A valine near the end of a helix, flanked by alanine and leucine, gave a hydrophobic center to an otherwise largely polar site on the bacterial TrfB transcriptional repressor protein domain-containing protein. The binder designed against this site was an antibody Fv.

Target sequence: MTEKQFEALAKLIRLRGGVSQEAARLVLVEGRQQVEVAAVLNTTPQAVANVIRRCKTAIELAKTVSDEPDER

Starting design: VH: QVQLQQSGPGLVKPSQTLSLTCGISGDSISRSLAIWNWLRQSPSRGLEWLGRTYYLGRWLNDYAVSMKSRITINPDTSRNQFSLQLNSVTPEDTAVYYCARVGFDTGTGANIGLGVWGRGTLVTVSS VL: QSVLTQPPSASGTPGQRVTISCSGSSSDDDVANVNWYQQVPGKPPKLLIYYNNQRPSGVSDRFSGSKSGTSASLAISGLQSEDEADYYCEALEASRRVLVFGGGTKLTVL

Predicted structure:
Amino acid sequence: MTEKQFEALAKLIRLRGGVSQEAARLVLVEGRQQVEVAAVLNTTPQAVANVIRRCKTAIELAKTVSDEPDER
Amino acid sequence: QVQLQQSGPGLVKPSQTLSLTCGISGDSISRSLAIWNWLRQSPSRGLEWLGRTYYLGRWLNDYAVSMKSRITINPDTSRNQFSLQLNSVTPEDTAVYYCARVGFDTGTGANIGLGVWGRGTLVTVSS
Amino acid sequence: QSVLTQPPSASGTPGQRVTISCSGSSSDDDVANVNWYQQVPGKPPKLLIYYNNQRPSGVSDRFSGSKSGTSASLAISGLQSEDEADYYCEALEASRRVLVFGGGTKLTVL
């Protein structure tokens, strides 16, 4: 995803900086592997996986909001 | 067993460039998840992190904010070493300089911190 | 850049338990992991605690770490004369990807 898309996502799910936001950015924007991101940010692969799961869930819900037909 | 061997001049004149090299034995600079650091220590500033180099799809550097304008850290994969260059030094750059490696526990996924250190190199900046 | 604050000195007598604090200014969204280093005069620092409370192989269980919010603590139980050293905390500031060290604590064993 782009930096602008990531900034919007971070606001939507209330990533407030720190390890979680930077981990998500390195994975989702820069395409880095989670285990490498965990090493660089002094955190665990599990913590990185958790924030990525949270991001992916939010993206899928946002798609449903945008793409679901309104059949009135 | 991993050892870090530092080399470089111990005396540098003000306004010149400080250059140090850290040689690696028992490990590869290209080892996955390894992160290679430079630090320094002086009585007035204590222990101070300067920067690091590591491979994350490409070679990357992170530098201390105070050092960004003057510092360069380069990997040299052919010689299995990494270097520090600090431009425009002043007497306040007088310190013992260390290289250190961050390790990674593949079993737990934990960053082990700065687990391997060089012996240190005193660099004096003086006219 | 974040600041890690340690007391400049601490003291105890042999057999006592001593704690050394490390306070940071960042805490809002994530809590950075804290590492601790011991430095005996004339030697490089030695990793003592990583990931807030984990001991590397070869480090005595007399050393323990803990973290609550923006504050971390190193505890040394059964104090011995060999524990006289400087102690540093360290954490990563994730937004800038920089490591920050505390000012260090000189531990004296009386």

All structures here were generated by a model, and every effect on binding was predicted from them rather than measured. Antibody residues carry the prefix H: (heavy) or L: (light), target residues carry none, and numbering is sequential along each chain.

At the start, the heavy chain covered that valine, V40, and its helix, while the light chain reached R16 through E22 and L41 through T44. Each step modified the working design, the best found up to that point.

## Step 1: An arginine in CDR-L3

L:R97S shortened a side chain that formed a salt bridge with E22, rested against L41 and lay near the like-charged R25. Predicted affinity decreased, and the change was dropped. The variant could not be placed reliably on the target, but the salt bridge and packing had probably outweighed any repulsion from R25.

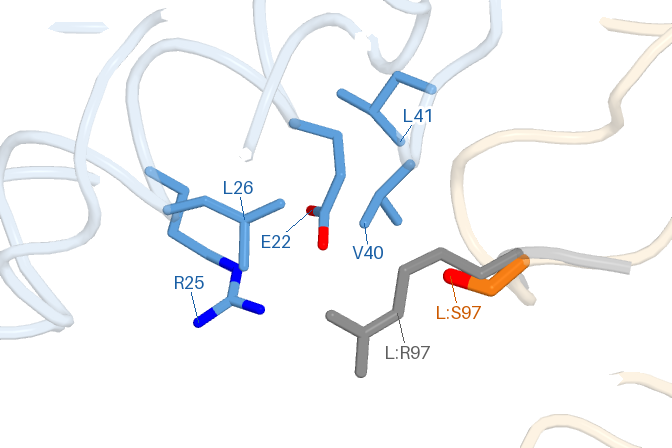
L:R97S is shown with the old side chain gray, the new one orange, and target residues E22, R25, L26, V40 and L41 blue. Dashes in these pictures mark polar contacts in a single prediction; only those that persist from model to model count as bonds in the text.

## Step 2: CDR-H2 and CDR-L2

In H:Y54R/H:L56M/L:Y51F, the original residues had touched V40 (H:Y54), R32 and E36 (H:L56), and N42 through T44 (L:Y51). The variant ranked far lower and was discarded. Its binding geometry was uncertain. A charge beside nonpolar V40 was a plausible cause, though the changes could not be separated.

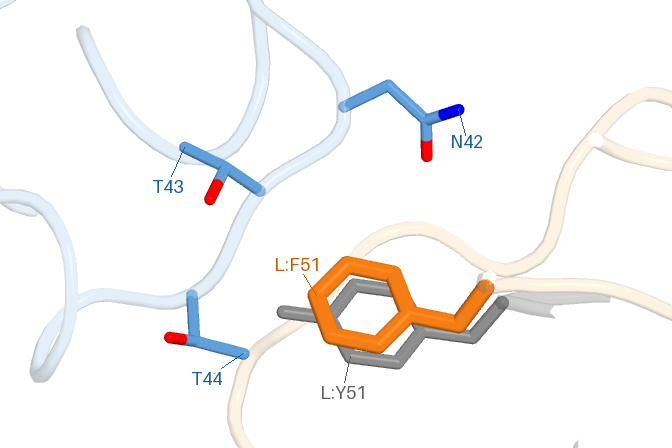
L:Y51F is shown beside N42, T43 and T44.

## Step 3: Three small residues

H:G57L/H:G109T/L:A94E enlarged glycines that grazed R32 and P45, respectively, and an alanine seated against G18 and V19. Computed binding went down sharply, so the starting design stayed. No dependable pose emerged. Glutamate may have been too large and too acidic near E22, or the loops may have needed glycine's flexibility.

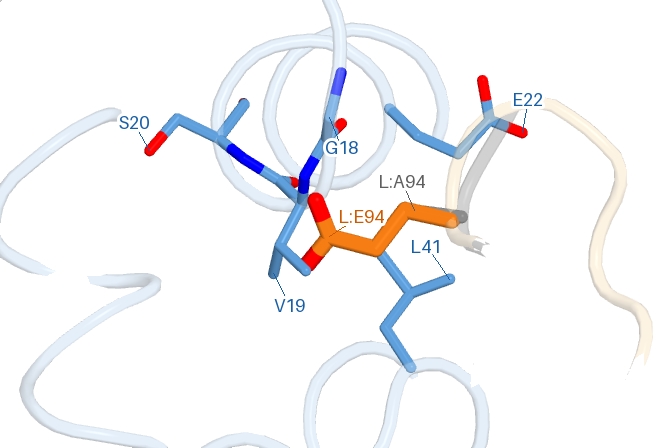
L:A94E is shown near G18, V19, E22 and L41, with the variant laid onto the earlier pose.

## Step 4: Tryptophan in CDR-H2

H:L56W replaced a leucine lying against R32 and E36. Predicted affinity increased, and this became the working design. The tryptophan kept both neighbors, reached L26, V37 and V40, and hydrogen-bonded to R32 through its own backbone. Its broad ring probably covered a hydrophobic patch that leucine was too small to span.

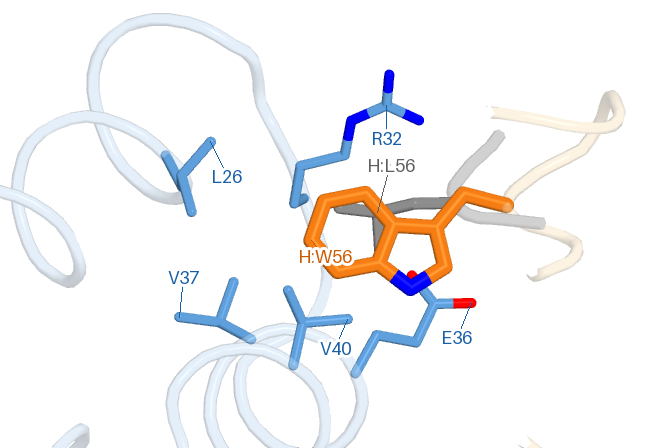
H:L56W is shown among L26, R32, E36, V37 and V40.

## Step 5: Polar side chains in three loops

H:Y54R/H:A110N/L:D28N altered the tyrosine on V40, an alanine skimming T43 and T44, and an aspartate against G18. By the model, the variant was far less likely to bind, and it was set aside. Its contacts could not be established. H:Y54R was shared with step 2, which made it a suspect.

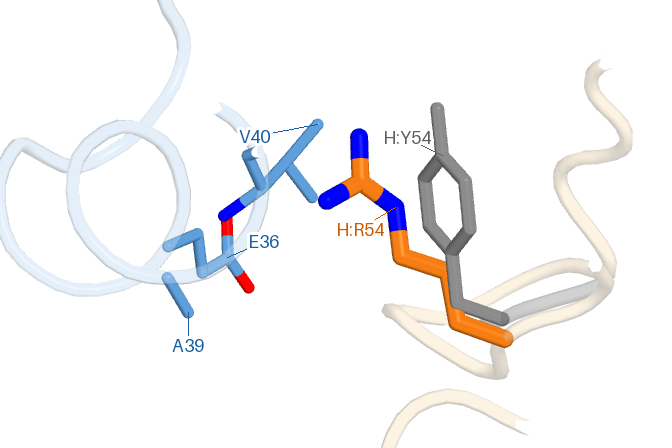
H:Y54R is shown near E36, A39 and V40, with the variant superimposed on the earlier pose.

## Step 6: Hydrophobic side chains in three loops

Next came H:T108I/L:D30W/L:L92V. H:T108 had brushed P45 and L:L92 had met L41, while L:D30 had touched G18 and hydrogen-bonded to S20 and the backbone of V19 and S20. The ranking was about the same, and the working design stood. L:V92 still reached L41, but neither other replacement held a contact. The aspartate's hydrogen bonds seemed dispensable, unless another change compensated.

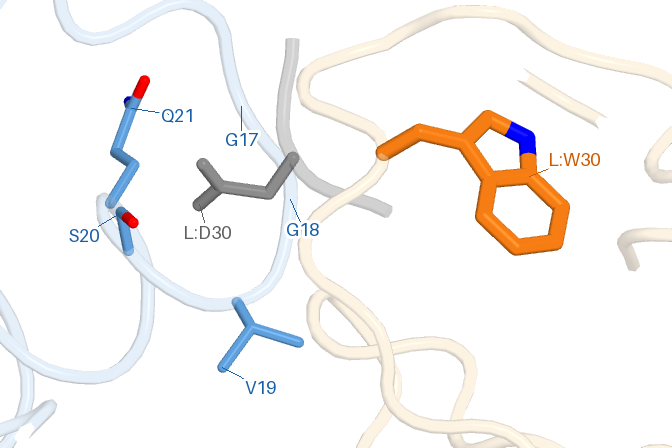
L:D30W is shown beside the stretch from G17 to Q21.

## Step 7: Acid to amide in CDR-L1

L:D30N neutralized the same aspartate beside G18, V19 and S20. Computed binding was essentially unchanged, and the change was not kept. Asparagine made no lasting contact, supporting the inference that hydrogen bonds from this position gave little net benefit, perhaps because water served as well.

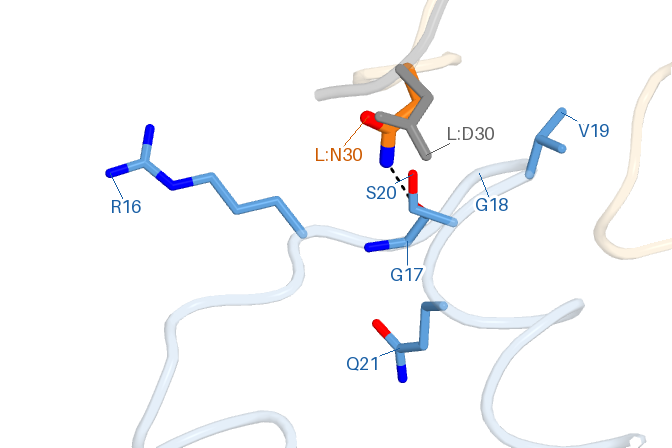
L:D30N is shown with target residues R16 through Q21.

## Step 8: CDR-H3 and CDR-L1

H:N111Y/L:V31D replaced an asparagine by then only glancing A39, N42 and T43, and a valine with no consistent partner. The pair was predicted to stabilize the complex and was carried forward.

H:Y111 held no contact, but L:D31 lay against V19 and hydrogen-bonded to S20 and the backbone of both residues. These begin a helix, where free backbone NH groups suit a carboxylate. L:D31 may have capped that helix better than L:D30 had, although the tyrosine could have contributed indirectly.

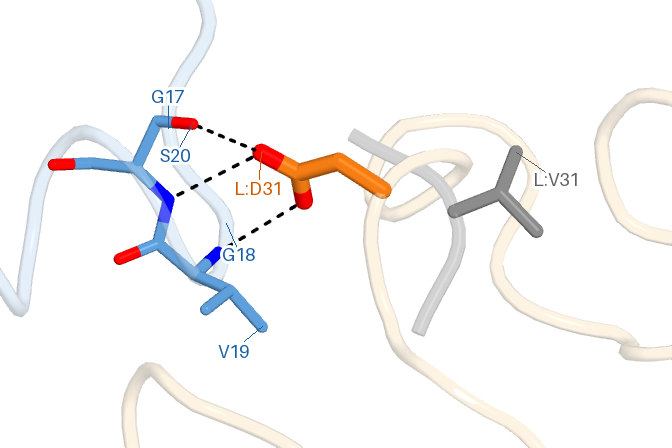
L:V31D is shown beside G17, G18, V19 and S20.

## Step 9: Leucine in CDR-H2

H:W56L restored the original residue in place of the tryptophan spanning L26, R32, E36, V37 and V40. Predicted affinity decreased greatly, so tryptophan stayed. Leucine retained E36 and the backbone hydrogen bond to R32 but lost the hydrophobic patch. A salt bridge gained between L:R97 and E22 did not compensate, suggesting that the ring's packing was what mattered.

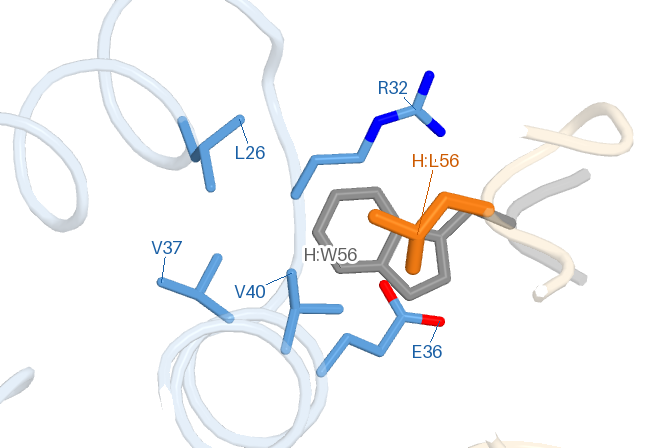
H:W56L is shown among L26, R32, E36, V37 and V40.

## Step 10: Both CDR3 loops

H:G109S/H:I112G/L:L92I changed two heavy-chain residues without persistent contacts and the leucine on L41. The variant ranked higher and became the working design. L:I92 remained on L41, H:S109 found no regular partner, and the backbones of H:G112 and L:N33 gained hydrogen bonds to N42. Glycine may have let the loops settle around N42, but no change was tested alone.

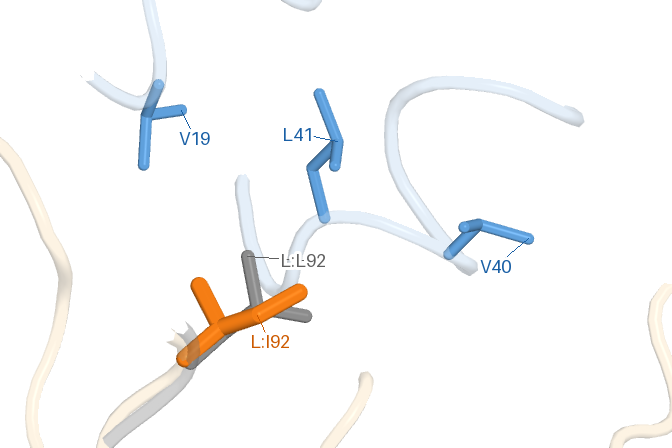
L:L92I is shown with V19, V40 and L41.

## Step 11: CDR-H2 and CDR-L1

H:Y54R/L:D28N replaced the tyrosine on V40 and an aspartate that now only brushed R16. Computed binding went down steeply, and the pair was rejected.

Arginine still touched V40, while L:N28 held no contact. Elsewhere, H:W56 lost L26, L:N33 lost its backbone bond to N42, L:R97 traded L41 for E22, and H:R58 approached the like-charged R32. Every variant containing H:Y54R had ranked far lower, so the extra positive charge probably unsettled the interface, although that change was never isolated.

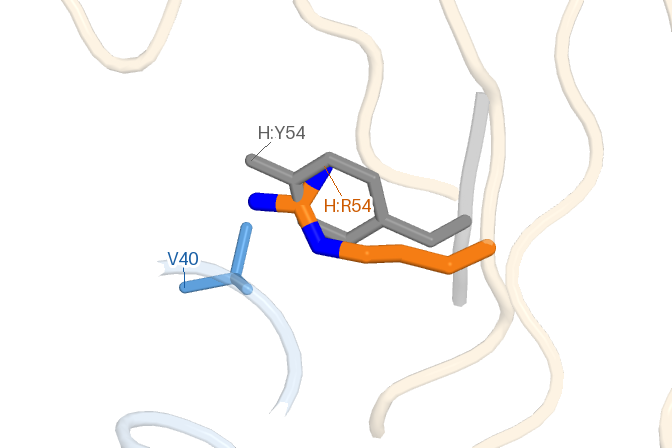
H:Y54R is shown beside V40.

## Step 12: A glycine and two aspartates

H:G113E/L:D30H/L:D31Y altered residues in marginal contact with N42 and R16, respectively, along with the aspartate bonded to V19 and S20. The changes were predicted to destabilize the complex severely and were dropped. H:E113 still grazed N42, neither ring engaged the target, and L:N33 lost its backbone bond to N42. Losing the helix cap was a likely contributor, as was disturbance around N42.

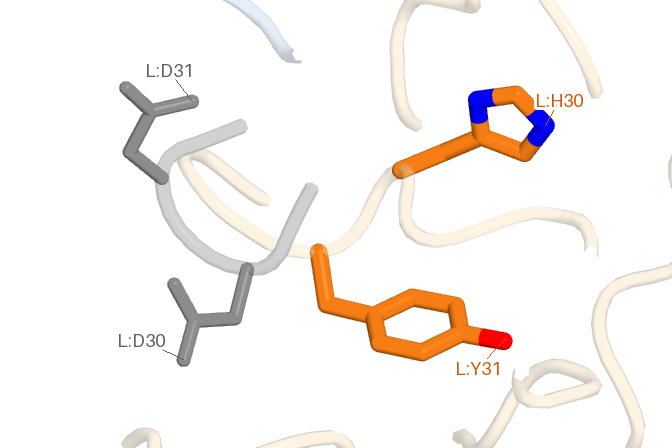
L:D31Y and L:D30H are shown with the old binder laid onto the new pose and no target residue close enough to draw.

## Step 13: An arginine in CDR-H2

H:R52A truncated a side chain that lay against V40 and hydrogen-bonded to its backbone. The model judged the variant much less likely to bind, and arginine was retained. Alanine held no contact, and a new hydrogen bond between L:N35 and N42 did not offset the loss. Arginine probably suited the exposed carbonyl at this end of the helix.

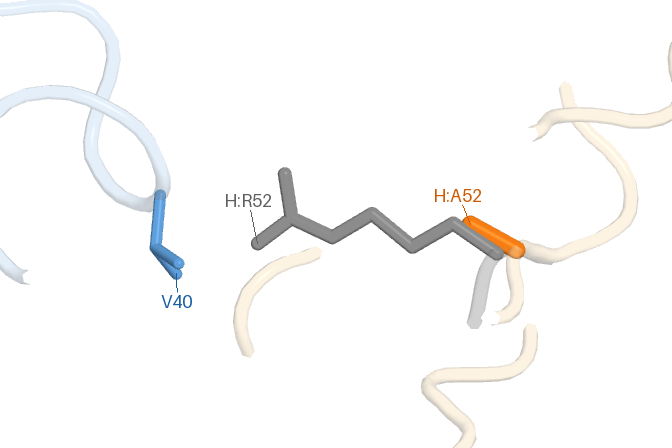
H:R52A is shown next to V40.

## Step 14: Tryptophan in CDR-L1

L:D29W replaced an aspartate that had formed a salt bridge with R16 at the start but no longer had a stable partner. Predicted affinity stayed about level, and the change was not adopted. Tryptophan also found no partner, so its bulk apparently had nothing to cover.

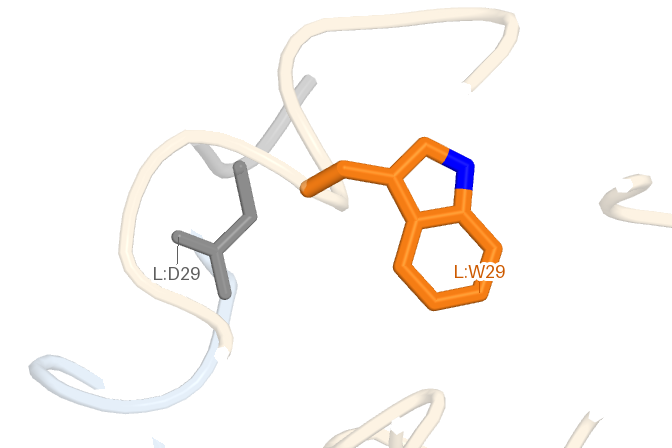
L:D29W is shown with the old binder superimposed on the new pose and no target residue within drawing range.

## Step 15: CDR-H2, CDR-H3 and CDR-L1

H:W56K/H:G112S/L:D28Q replaced the tryptophan on the hydrophobic patch, the glycine bonded to N42 and the aspartate skimming R16. The variant ranked lower and was not kept.

Lysine touched only E36, and both backbone bonds from the antibody to N42 disappeared. L:Q28 gained a backbone-to-backbone hydrogen bond with G18, while L:R97 left L41 for E22 and L26, nearing R32. The losses at the patch and N42 probably outweighed these gains.

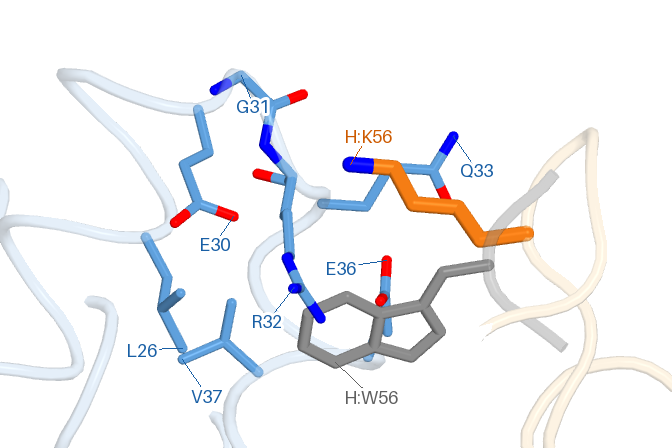
H:W56K is shown with nearby residues including L26, R32, E36 and V37.

## The resulting design

The best design came from step 10, carried H:L56W/H:G109S/H:N111Y/H:I112G/L:V31D/L:L92I, and ranked far higher than the start, with a confidently predicted interface.

Final design: VH: QVQLQQSGPGLVKPSQTLSLTCGISGDSISRSLAIWNWLRQSPSRGLEWLGRTYYWGRWLNDYAVSMKSRITINPDTSRNQFSLQLNSVTPEDTAVYYCARVGFDTGTSAYGGLGVWGRGTLVTVSS VL: QSVLTQPPSASGTPGQRVTISCSGSSSDDDDANVNWYQQVPGKPPKLLIYYNNQRPSGVSDRFSGSKSGTSASLAISGLQSEDEADYYCEAIEASRRVLVFGGGTKLTVL

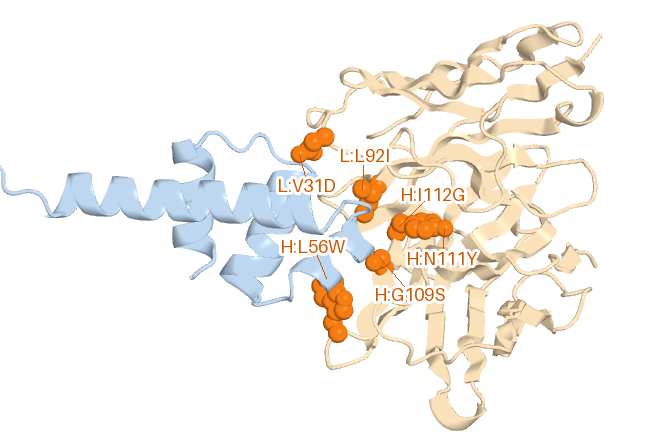
The final complex is shown with the target pale blue, the binder pale orange, and side chains differing from the start as orange spheres.

The predictions favored close packing around V40. Single changes gave the firmest evidence, supporting a large aromatic residue, H:W56, across L26, V37 and V40, and H:R52 bonded to the V40 backbone. They also supported L:R97 over serine beside L41.

Combined changes suggested keeping aromatic H:Y54 on V40, acidic L:D31 at the start of the V19 helix, and small L:A94 against G18 and V19. They also pointed to flexible H:G112 beside N42, where L:N33 and L:Y51 completed the contact. Leucine, valine and isoleucine all reached L41 from L:92.

Higher-ranking designs avoided positive charge at H:54, smaller residues at H:52 and H:56, and a bulky ring at L:31. Tryptophan at L:29 or L:30 brought no evident benefit, and the predictions favored that residue only where it met hydrophobic target surface.